The target was a 4Fe-4S ferredoxin-type domain-containing protein from Katanobacteria.

Target sequence: MGDKIHKVKINSEKCIACGVCMSNDPNFFKLNEEKNVTEIDYSAKKPDDYTLEMIAQMCPVGAIEIYDENGNLITPNI

Starting antibody Fv, with the heavy (HC) and light (LC) chains each numbered sequentially: VH: QVQLQQSGAELVRPGTSVKISCKASGYTFTSPRLGWVKQRPGHGLEWIGDIFSRYGLENYNEKFKGKATLTADTSSSTAYMQLSSLTSEDSAVYFCATLGPPENYWGQGTTLTVSS VL: DIQMTQSSSSFSVSLGDRTTITCKASEDIGILLAWFQQKPGNAPRLLISGASIRQTGVPSRFSGSGSGKDYTLSITSLQTEDVATYYCQQFTMGLYTFGGGTKLEIK

The predicted pose of the binder on its target:
Amino acid sequence: MGDKIHKVKINSEKCIACGVCMSNDPNFFKLNEEKNVTEIDYSAKKPDDYTLEMIAQMCPVGAIEIYDENGNLITPNI
Amino acid sequence: QVQLQQSGAELVRPGTSVKISCKASGYTFTSPRLGWVKQRPGHGLEWIGDIFSRYGLENYNEKFKGKATLTADTSSSTAYMQLSSLTSEDSAVYFCATLGPPENYWGQGTTLTVSS
Amino acid sequence: DIQMTQSSSSFSVSLGDRTTITCKASEDIGILLAWFQQKPGNAPRLLISGASIRQTGVPSRFSGSGSGKDYTLSITSLQTEDVATYYCQQFTMGLYTFGGGTKLEIK
Repeated sequence: MGDKIHKVKINSEKCIACGVCMSNDPNFFKLNEEKNVTEIDYSAKKPDDYTLEMIAQMCPVGAIEIYDENGNLITPNI
Repeated sequence: QVQLQQSGAELVRPGTSVKISCKASGYTFTSPRLGWVKQRPGHGLEWIGDIFSRYGLENYNEKFKGKATLTADTSSSTAYMQLSSLTSEDSAVYFCATLGPPENYWGQGTTLTVSS
Repeated sequence: DIQMTQSSSSFSVSLGDRTTITCKASEDIGILLAWFQQKPGNAPRLLISGASIRQTGVPSRFSGSGSGKDYTLSITSLQTEDVATYYCQQFTMGLYTFGGGTKLEIK
């Protein structure tokens, strides 16, 4: 089973800028006020894989997408 | 479809241990955290802890440290909760659940009765 | 150690009425709050997360609001199937605390 996070992104069509992810890591997740969506600051230090998956699972709309090194979607898992 | 199937009701004596199982199907077992919740009449719902099997990491409510031990067997997609040194206060319904939205699924509950 | 308080343990309400259930956090939890419905003999069901985000399959008569420390679950046009116990839950830092529950009963 692929166990390594390779890519994380925000599905901007789902994102509602609710603030959950930004509350957990405000350096990595930033509000784009003009678009009213959360964006990732890829220049910031990425949270470790455990923390990142935990944050993604708290998103009420499943907007945080995490992929393994083979391109398979790890979360949302449904 | 996602299902969490728990082991059956237990009637046990004080001072013993019990192990309750939660078998998952319909999703990748290692992805969401799997949690355990205690429910006693008059006490509502209490979060016991969770296991993130991808990382082999557990997080416990401080109240349940030393009482509950959470494990998982990824090859059988089954989580376990062991409760030790049982007393009448441990008599409750216990649920397993993937409480993270949008992936919120619950087992059917396991009734534990601790009786002398 | 965040405590969640639901000040009313039960309400008696009439079918078709609007009902509001409240929940108070001991600390600022932002929008990291969920509402669950539980009917006797069943597991809890997630209704609302992120304080106001209705989950799939939840009727539109359920709504949530609040941030900071004070939260409400509103049920408009109460139906017989809404008779249940409702719990709030905070989920800051990946730790979970439930409120004591509020039971809705039909008059």

All structures and binding effects described here were predicted, not measured.

## Design 1: LC Ser49Phe

Predicted affinity after LC Ser49Phe stood about level with that of the starting antibody. This framework serine had only grazed target Pro60, whereas phenylalanine packed against target Val20 and Met58. LC Met93 also picked up contacts with target Asn24. The extra contacts brought no clear benefit, so the starting antibody remained the working design.

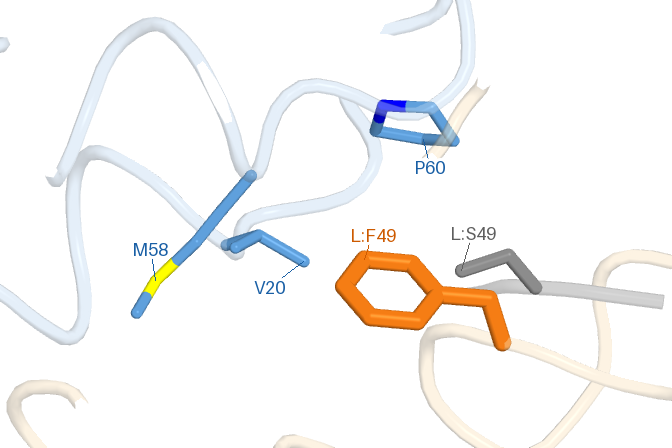
LC Ser49Phe beside target Val20, Met58 and Pro60, with the old side chain gray, the new one orange and target residues blue. Throughout, dashed lines are the polar contacts of just the one model drawn; a bond that most other predictions lack is treated as absent in the text.

## Design 2: HC Thr30Ile + Arg33Trp + Gly100Asn

When it came to HC Thr30Ile + Arg33Trp + Gly100Asn, predicted binding got far worse. HC Thr30 had made no consistent contact and Gly100 had just brushed target Gln57, but Arg33 had packed against target Met54 and hydrogen-bonded to Gln57 through backbone. The mutant could not be placed reliably on the target, leaving its contacts unknown. Larger side chains may have crowded the area around target Gln57. The mutations were dropped.

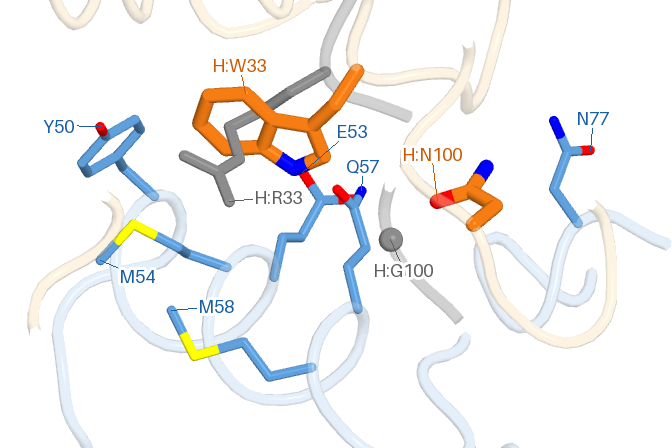
HC Arg33Trp + Gly100Asn laid onto the earlier design's pose, near target Met54, Gln57 and Met58.

## Design 3: HC Leu57Arg + Gly100Ser

With HC Leu57Arg + Gly100Ser, predicted binding improved. In CDR-H2, arginine lay against target Tyr50 as leucine had, an arrangement that suits its flat, charged end. In CDR-H3, serine turned a glancing contact with target Gln57 into packing, and LC Ser49 settled against target Pro60. Serine may have filled a small gap, though the two mutations' contributions could not be separated. This became the working design.

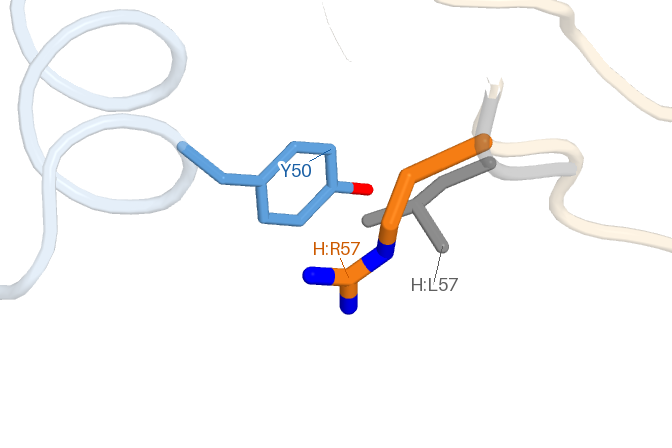
HC Leu57Arg beside target Tyr50.

## Design 4: HC Ser31Thr + Phe52Ile + Tyr105His

HC Ser31Thr + Phe52Ile + Tyr105His greatly weakened predicted binding. HC Thr31 contacted target Gln57 and Ile74 but lacked serine's hydrogen bond to Glu53. HC Ile52 kept target Tyr50 while trading Glu53 for Met54, and HC His105 lost tyrosine's packing on target Ile78. The salt bridge from HC Arg54 to target Glu53 also disappeared, as did the hydrogen bond from HC Tyr55 to the backbone of target Asp49. Losses around both Glu53 and Ile78 probably outweighed the gains, and the design was set aside.

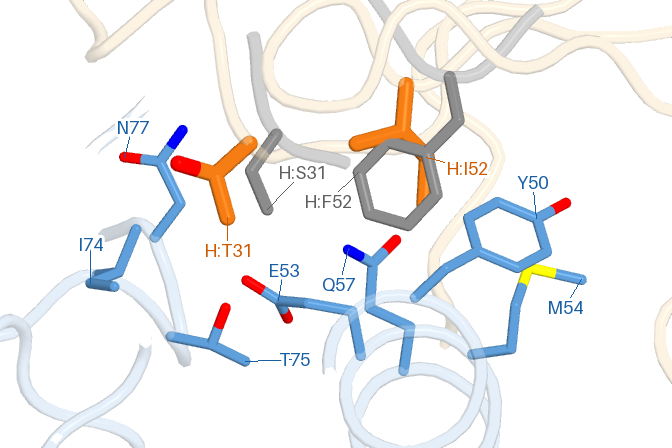
HC Ser31Thr + Phe52Ile with target Tyr50, Glu53, Met54, Gln57 and Ile74.

## Design 5: HC Thr28Val

HC Thr28Val was roughly neutral for predicted binding. The CDR-H1 threonine had formed a backbone hydrogen bond with target Asn77, which the similarly shaped valine only skimmed. That bond, near the target's C-terminus, apparently contributed little. The working design kept threonine.

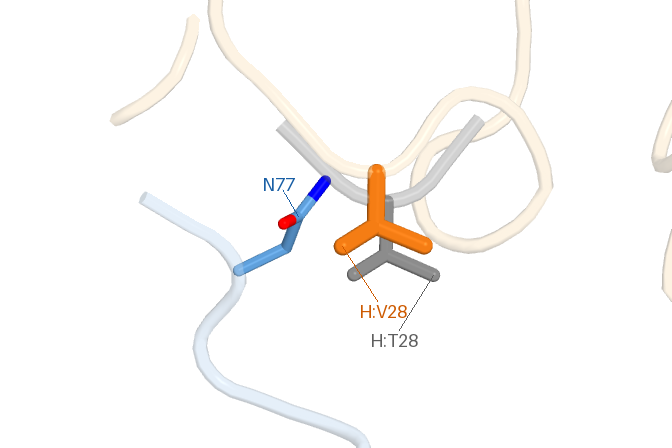
HC Thr28Val beside target Asn77.

## Design 6: HC Pro101Gln

Predicted affinity after HC Pro101Gln stood above that of the working design. The CDR-H3 proline had packed against target Met58 and Pro60. Glutamine kept the Met58 contact and added a backbone-to-backbone hydrogen bond with target Gln57. Unlike proline, it has a backbone NH to donate, and it may also have let the loop settle more closely: HC Pro102 gained packing on target Gly62, and HC Glu103 on Pro76. LC Leu32 also reached target Met58. The mutation was carried forward.

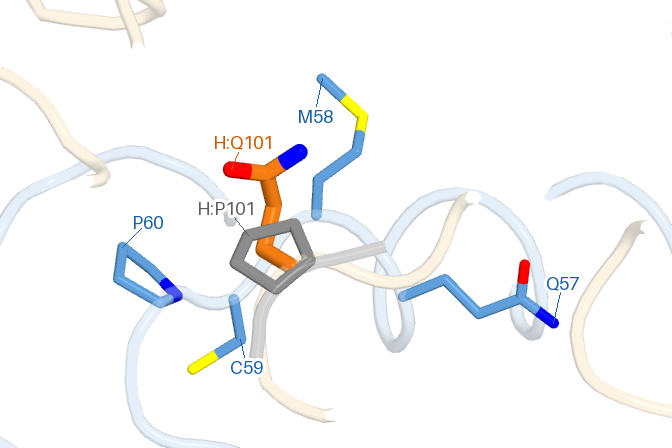
HC Pro101Gln with target Gln57, Met58, Cys59 and Pro60.

## Design 7: HC Tyr55Met + LC Leu32Ile

For HC Tyr55Met + LC Leu32Ile, modelled binding got worse. Methionine preserved the CDR-H2 tyrosine's packing on target Asp49, Tyr50 and Glu53, but without a hydroxyl it lost the hydrogen bonds to Glu53 and the Asp49 backbone. In CDR-L1, isoleucine kept target Met58 but lost Val20. HC Ser31 also gave up its bond to target Glu53. Poorer polar pairing at this acidic patch was a plausible cause, as was the lost nonpolar contact. Neither mutation was kept.

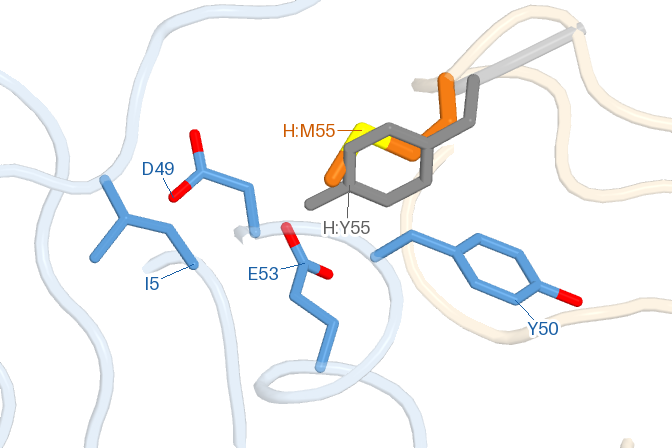
HC Tyr55Met with target Asp49, Tyr50 and Glu53.

## Design 8: HC Gln101Ser + LC Gly50Arg

With HC Gln101Ser + LC Gly50Arg, predicted binding weakened sharply. Serine exchanged glutamine's contacts with target Gln57 and Met58 for a hydrogen bond to the Cys59 backbone and packing on Pro60. HC Pro102 and Glu103 lost their packing on target Gly62 and Pro76. In CDR-L2, arginine pressed against target Cys18 and Pro60, where glycine had hardly made contact. A shifted CDR-H3 or a bulky charge on this nonpolar surface could have been responsible. The working design was unchanged.

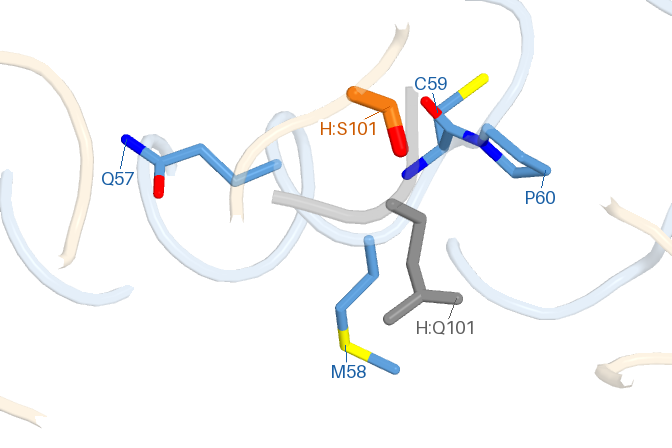
HC Gln101Ser with target Gln57, Met58, Cys59 and Pro60.

## Design 9: HC Arg33Tyr

HC Arg33Tyr weakened predicted binding. Tyrosine still packed against target Met54 but lost arginine's hydrogen bonds with Gln57. Farther away, HC Arg54 came off target Ile74, and HC Glu103 came off Ile78. Those distant losses suggested that the rigid ring disturbed the wider fit, in keeping with the result for the tryptophan-containing design 2. The mutation was not adopted.

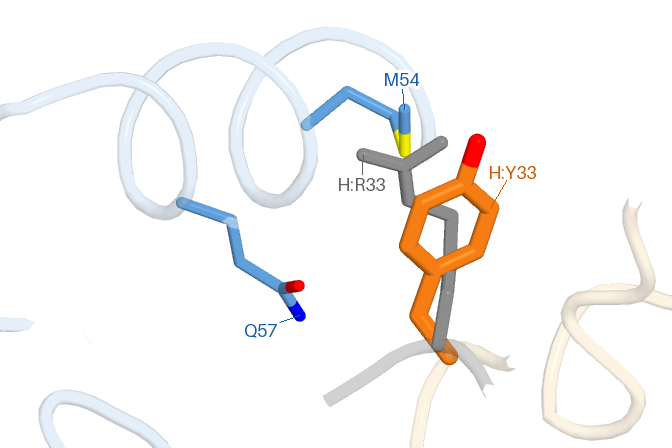
HC Arg33Tyr with target Met54 and Gln57.

## Design 10: HC Phe52Gly + Pro102Leu

HC Phe52Gly + Pro102Leu was unfavorable for predicted binding. Glycine removed a CDR-H2 ring that had covered target Tyr50, Glu53 and Met54, while leucine moved the CDR-H3 contact from target Gly62 to Pro60 and Val61. HC Arg33 gained packing on target Tyr50 and a salt bridge to Glu53, but HC Ser31 and Arg54 lost their bonds to that glutamate. The rearrangement may not have made up for the missing ring. Both mutations were discarded.

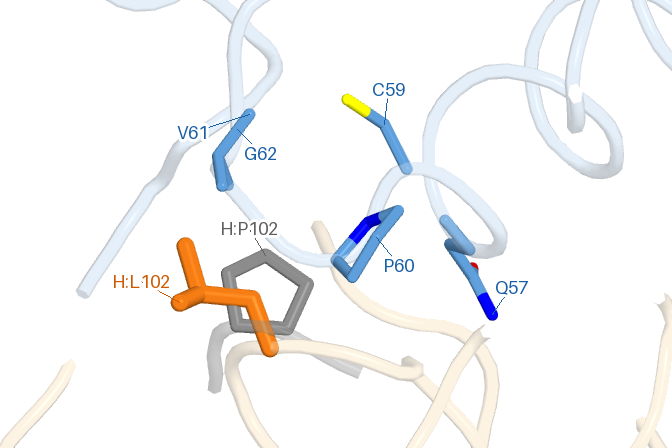
HC Pro102Leu with target Pro60, Val61 and Gly62.

## Design 11: HC Arg33Pro + Pro102Ala + Glu103Tyr

Predicted affinity after HC Arg33Pro + Pro102Ala + Glu103Tyr stood above that of the working design. HC Pro33 gave up arginine's Met54 contact and Gln57 hydrogen bonds on the target, simply packing against Gln57, while HC Ser100 now hydrogen-bonded to that glutamine. HC Ala102 rested on target Val61 instead of Gly62. HC Tyr103 lost glutamate's bonds to the backbone of target Asn77 and Ile78, but kept the packing on Pro76 and Ile78 and hydrogen-bonded to Lys14.

A ring with a polar tip plausibly suited those nonpolar residues and the nearby lysine, although no mutation was tested alone. Arginine's bonds at HC position 33 were evidently dispensable in this combination. All three mutations entered the working design.

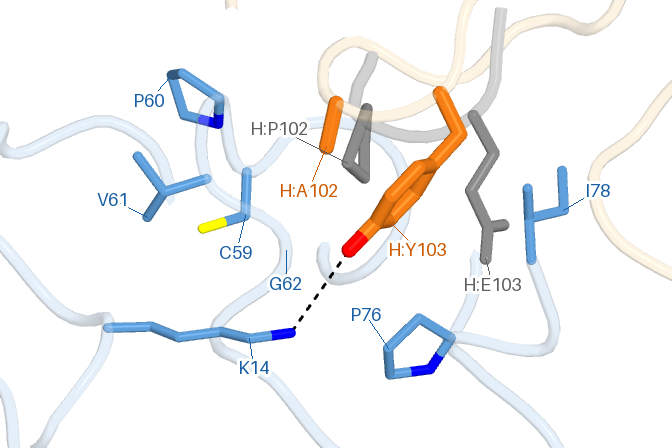
HC Glu103Tyr + Pro102Ala with target Lys14, Val61, Gly62, Pro76 and Ile78.

## Design 12: HC Tyr105Phe + LC Tyr96Phe

When it came to HC Tyr105Phe + LC Tyr96Phe, predicted binding got worse. Each mutation removed a hydroxyl. HC Phe105 still packed against target Ile78, and LC Phe96 lost only a faint contact with target Met54, so direct contacts explained little. The effect may have been indirect: despite some new packing, HC Ser100 lost its bond to target Gln57, HC Gln101 left Met58, and HC Ala102 left Val61. Both tyrosines were retained.

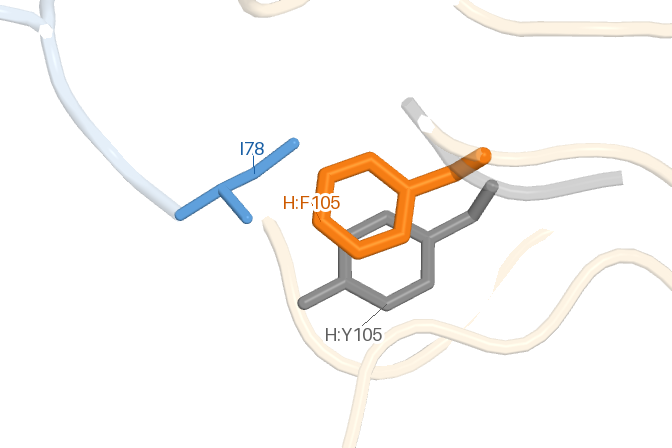
HC Tyr105Phe beside target Ile78.

## Design 13: LC Gly50Asp + Tyr96Thr

With LC Gly50Asp + Tyr96Thr, computed binding weakened. Aspartate packed against target Pro60, which glycine had only brushed, and the CDR-L3 threonine made no lasting contact. LC Ile31, Ser49 and Ile53 lost packing on target Gly19, Pro60 and Cys18, respectively. As in design 8, a charge at LC position 50 may have suited this nonpolar patch poorly, though replacing LC Tyr96 could also have mattered. The design was not kept.

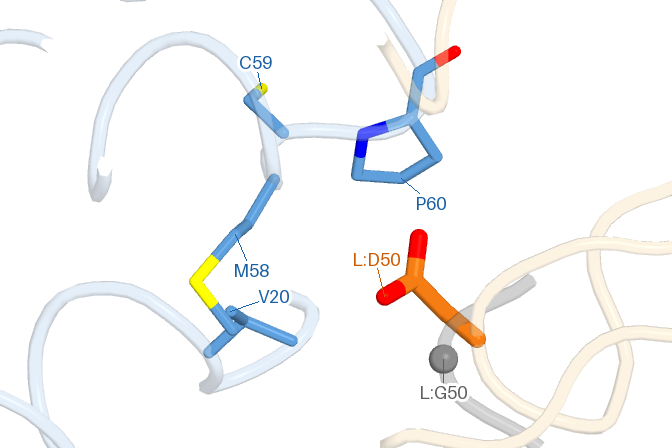
LC Gly50Asp with target Val20, Met58, Cys59 and Pro60.

## Design 14: HC Thr28Gly + Ser31Val

HC Thr28Gly + Ser31Val reduced predicted binding. Glycine lost the backbone hydrogen bond with target Asn77. Valine packed against target Ile74 and Asn77 but made none of serine's hydrogen bonds with Glu53, Gln57 and Asn77. HC Asn59 also lost its bond to target Tyr50. Since design 5 had shed the bond at HC position 28 harmlessly, Ser31Val was the likelier cause, although glycine's flexibility could have contributed. The working design stayed as it was.

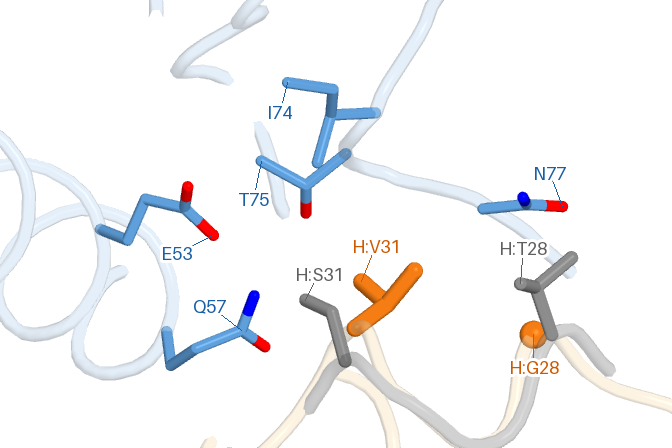
HC Ser31Val + Thr28Gly with target Glu53, Gln57, Ile74 and Asn77.

## Design 15: HC Arg54Val

HC Arg54Val was about neutral for predicted binding. The CDR-H2 arginine had formed a salt bridge with target Glu53 and packed against Ile74. Valine instead met target Gly2, through packing and a backbone-to-backbone hydrogen bond. Either the new contact compensated or the salt bridge was worth little, so its loss probably did not account for designs 4 and 10 by itself. Arginine was retained.

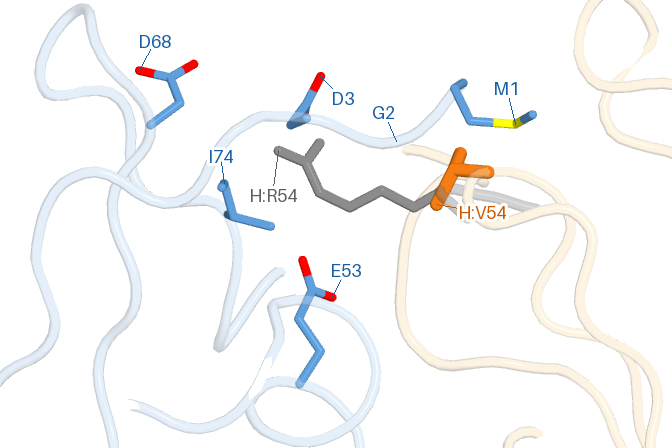
HC Arg54Val with target Gly2, Glu53 and Ile74.

## Design 16: HC Pro32Tyr + LC Phe91Met

Predicted affinity after HC Pro32Tyr + LC Phe91Met stood about level with that of the working design. Tyrosine kept proline's packing on target Gln57 and Ile78, and added packing and a hydrogen bond at the backbone of Asn77. In CDR-L3, methionine contacted target Val20 where phenylalanine had met Met58. HC Ser31 traded its bonds to target Glu53 and Gln57 for one to the Ile74 backbone. Gains and losses seemed to cancel, and neither mutation was adopted.

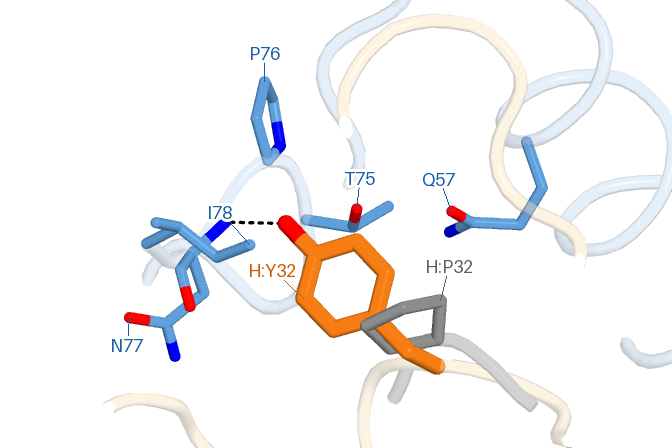
HC Pro32Tyr with target Gln57, Asn77 and Ile78.

## Final design

Design 11 was the best overall, with a confidently modelled interface and far better predicted binding than the starting antibody. It carried HC Arg33Pro + Leu57Arg + Gly100Ser + Pro101Gln + Pro102Ala + Glu103Tyr and an unchanged LC.

Final sequences: VH: QVQLQQSGAELVRPGTSVKISCKASGYTFTSPPLGWVKQRPGHGLEWIGDIFSRYGRENYNEKFKGKATLTADTSSSTAYMQLSSLTSEDSAVYFCATLSQAYNYWGQGTTLTVSS VL: DIQMTQSSSSFSVSLGDRTTITCKASEDIGILLAWFQQKPGNAPRLLISGASIRQTGVPSRFSGSGSGKDYTLSITSLQTEDVATYYCQQFTMGLYTFGGGTKLEIK

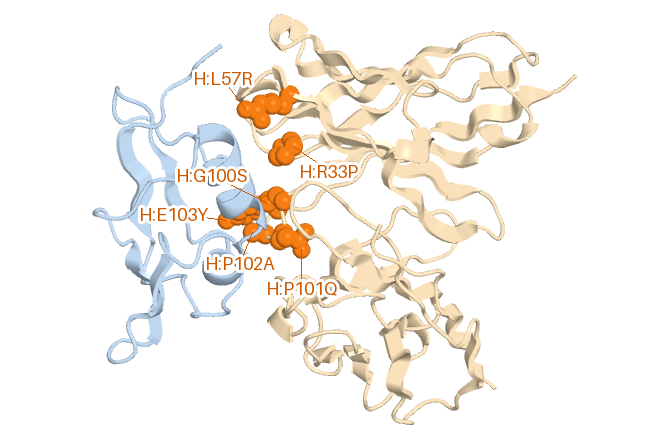
The whole final complex, with the target pale blue, the antibody pale orange and side chains that differ from the start as orange spheres.

## What the predictions favored

The interface centered on the target helix running from Asp49 to Met58. Around target Gln57, the predictions favored small side chains (HC Ser31, Pro33 and Ser100) and a backbone hydrogen bond from HC Gln101, whose side chain reached Met58. Pro101Gln was the only mutation shown to help on its own. Around target Tyr50 and Glu53, they favored the rings of HC Phe52 and Tyr55, hydroxyls able to bond to the glutamate, and HC Arg57 against the tyrosine.

At the target's C-terminus, the preferred arrangement had HC Tyr103 and Tyr105 against Ile78, with Tyr103 also reaching Pro76 and Lys14. The patch around target Cys18, Val20, Met58 and Pro60 was best served by nonpolar LC residues such as Ile31, Leu32 and Ile53, with glycine left at LC position 50.

The predictions argued against an aromatic ring at HC position 33. With less certainty, because these mutations came in combinations, they also disfavored branching at HC 31, a charge at LC 50, and replacing HC Phe52, Tyr55, Tyr105 or LC Tyr96. HC positions 28 and 54 and LC position 49 each tolerated a nonpolar substitution without clear predicted gain.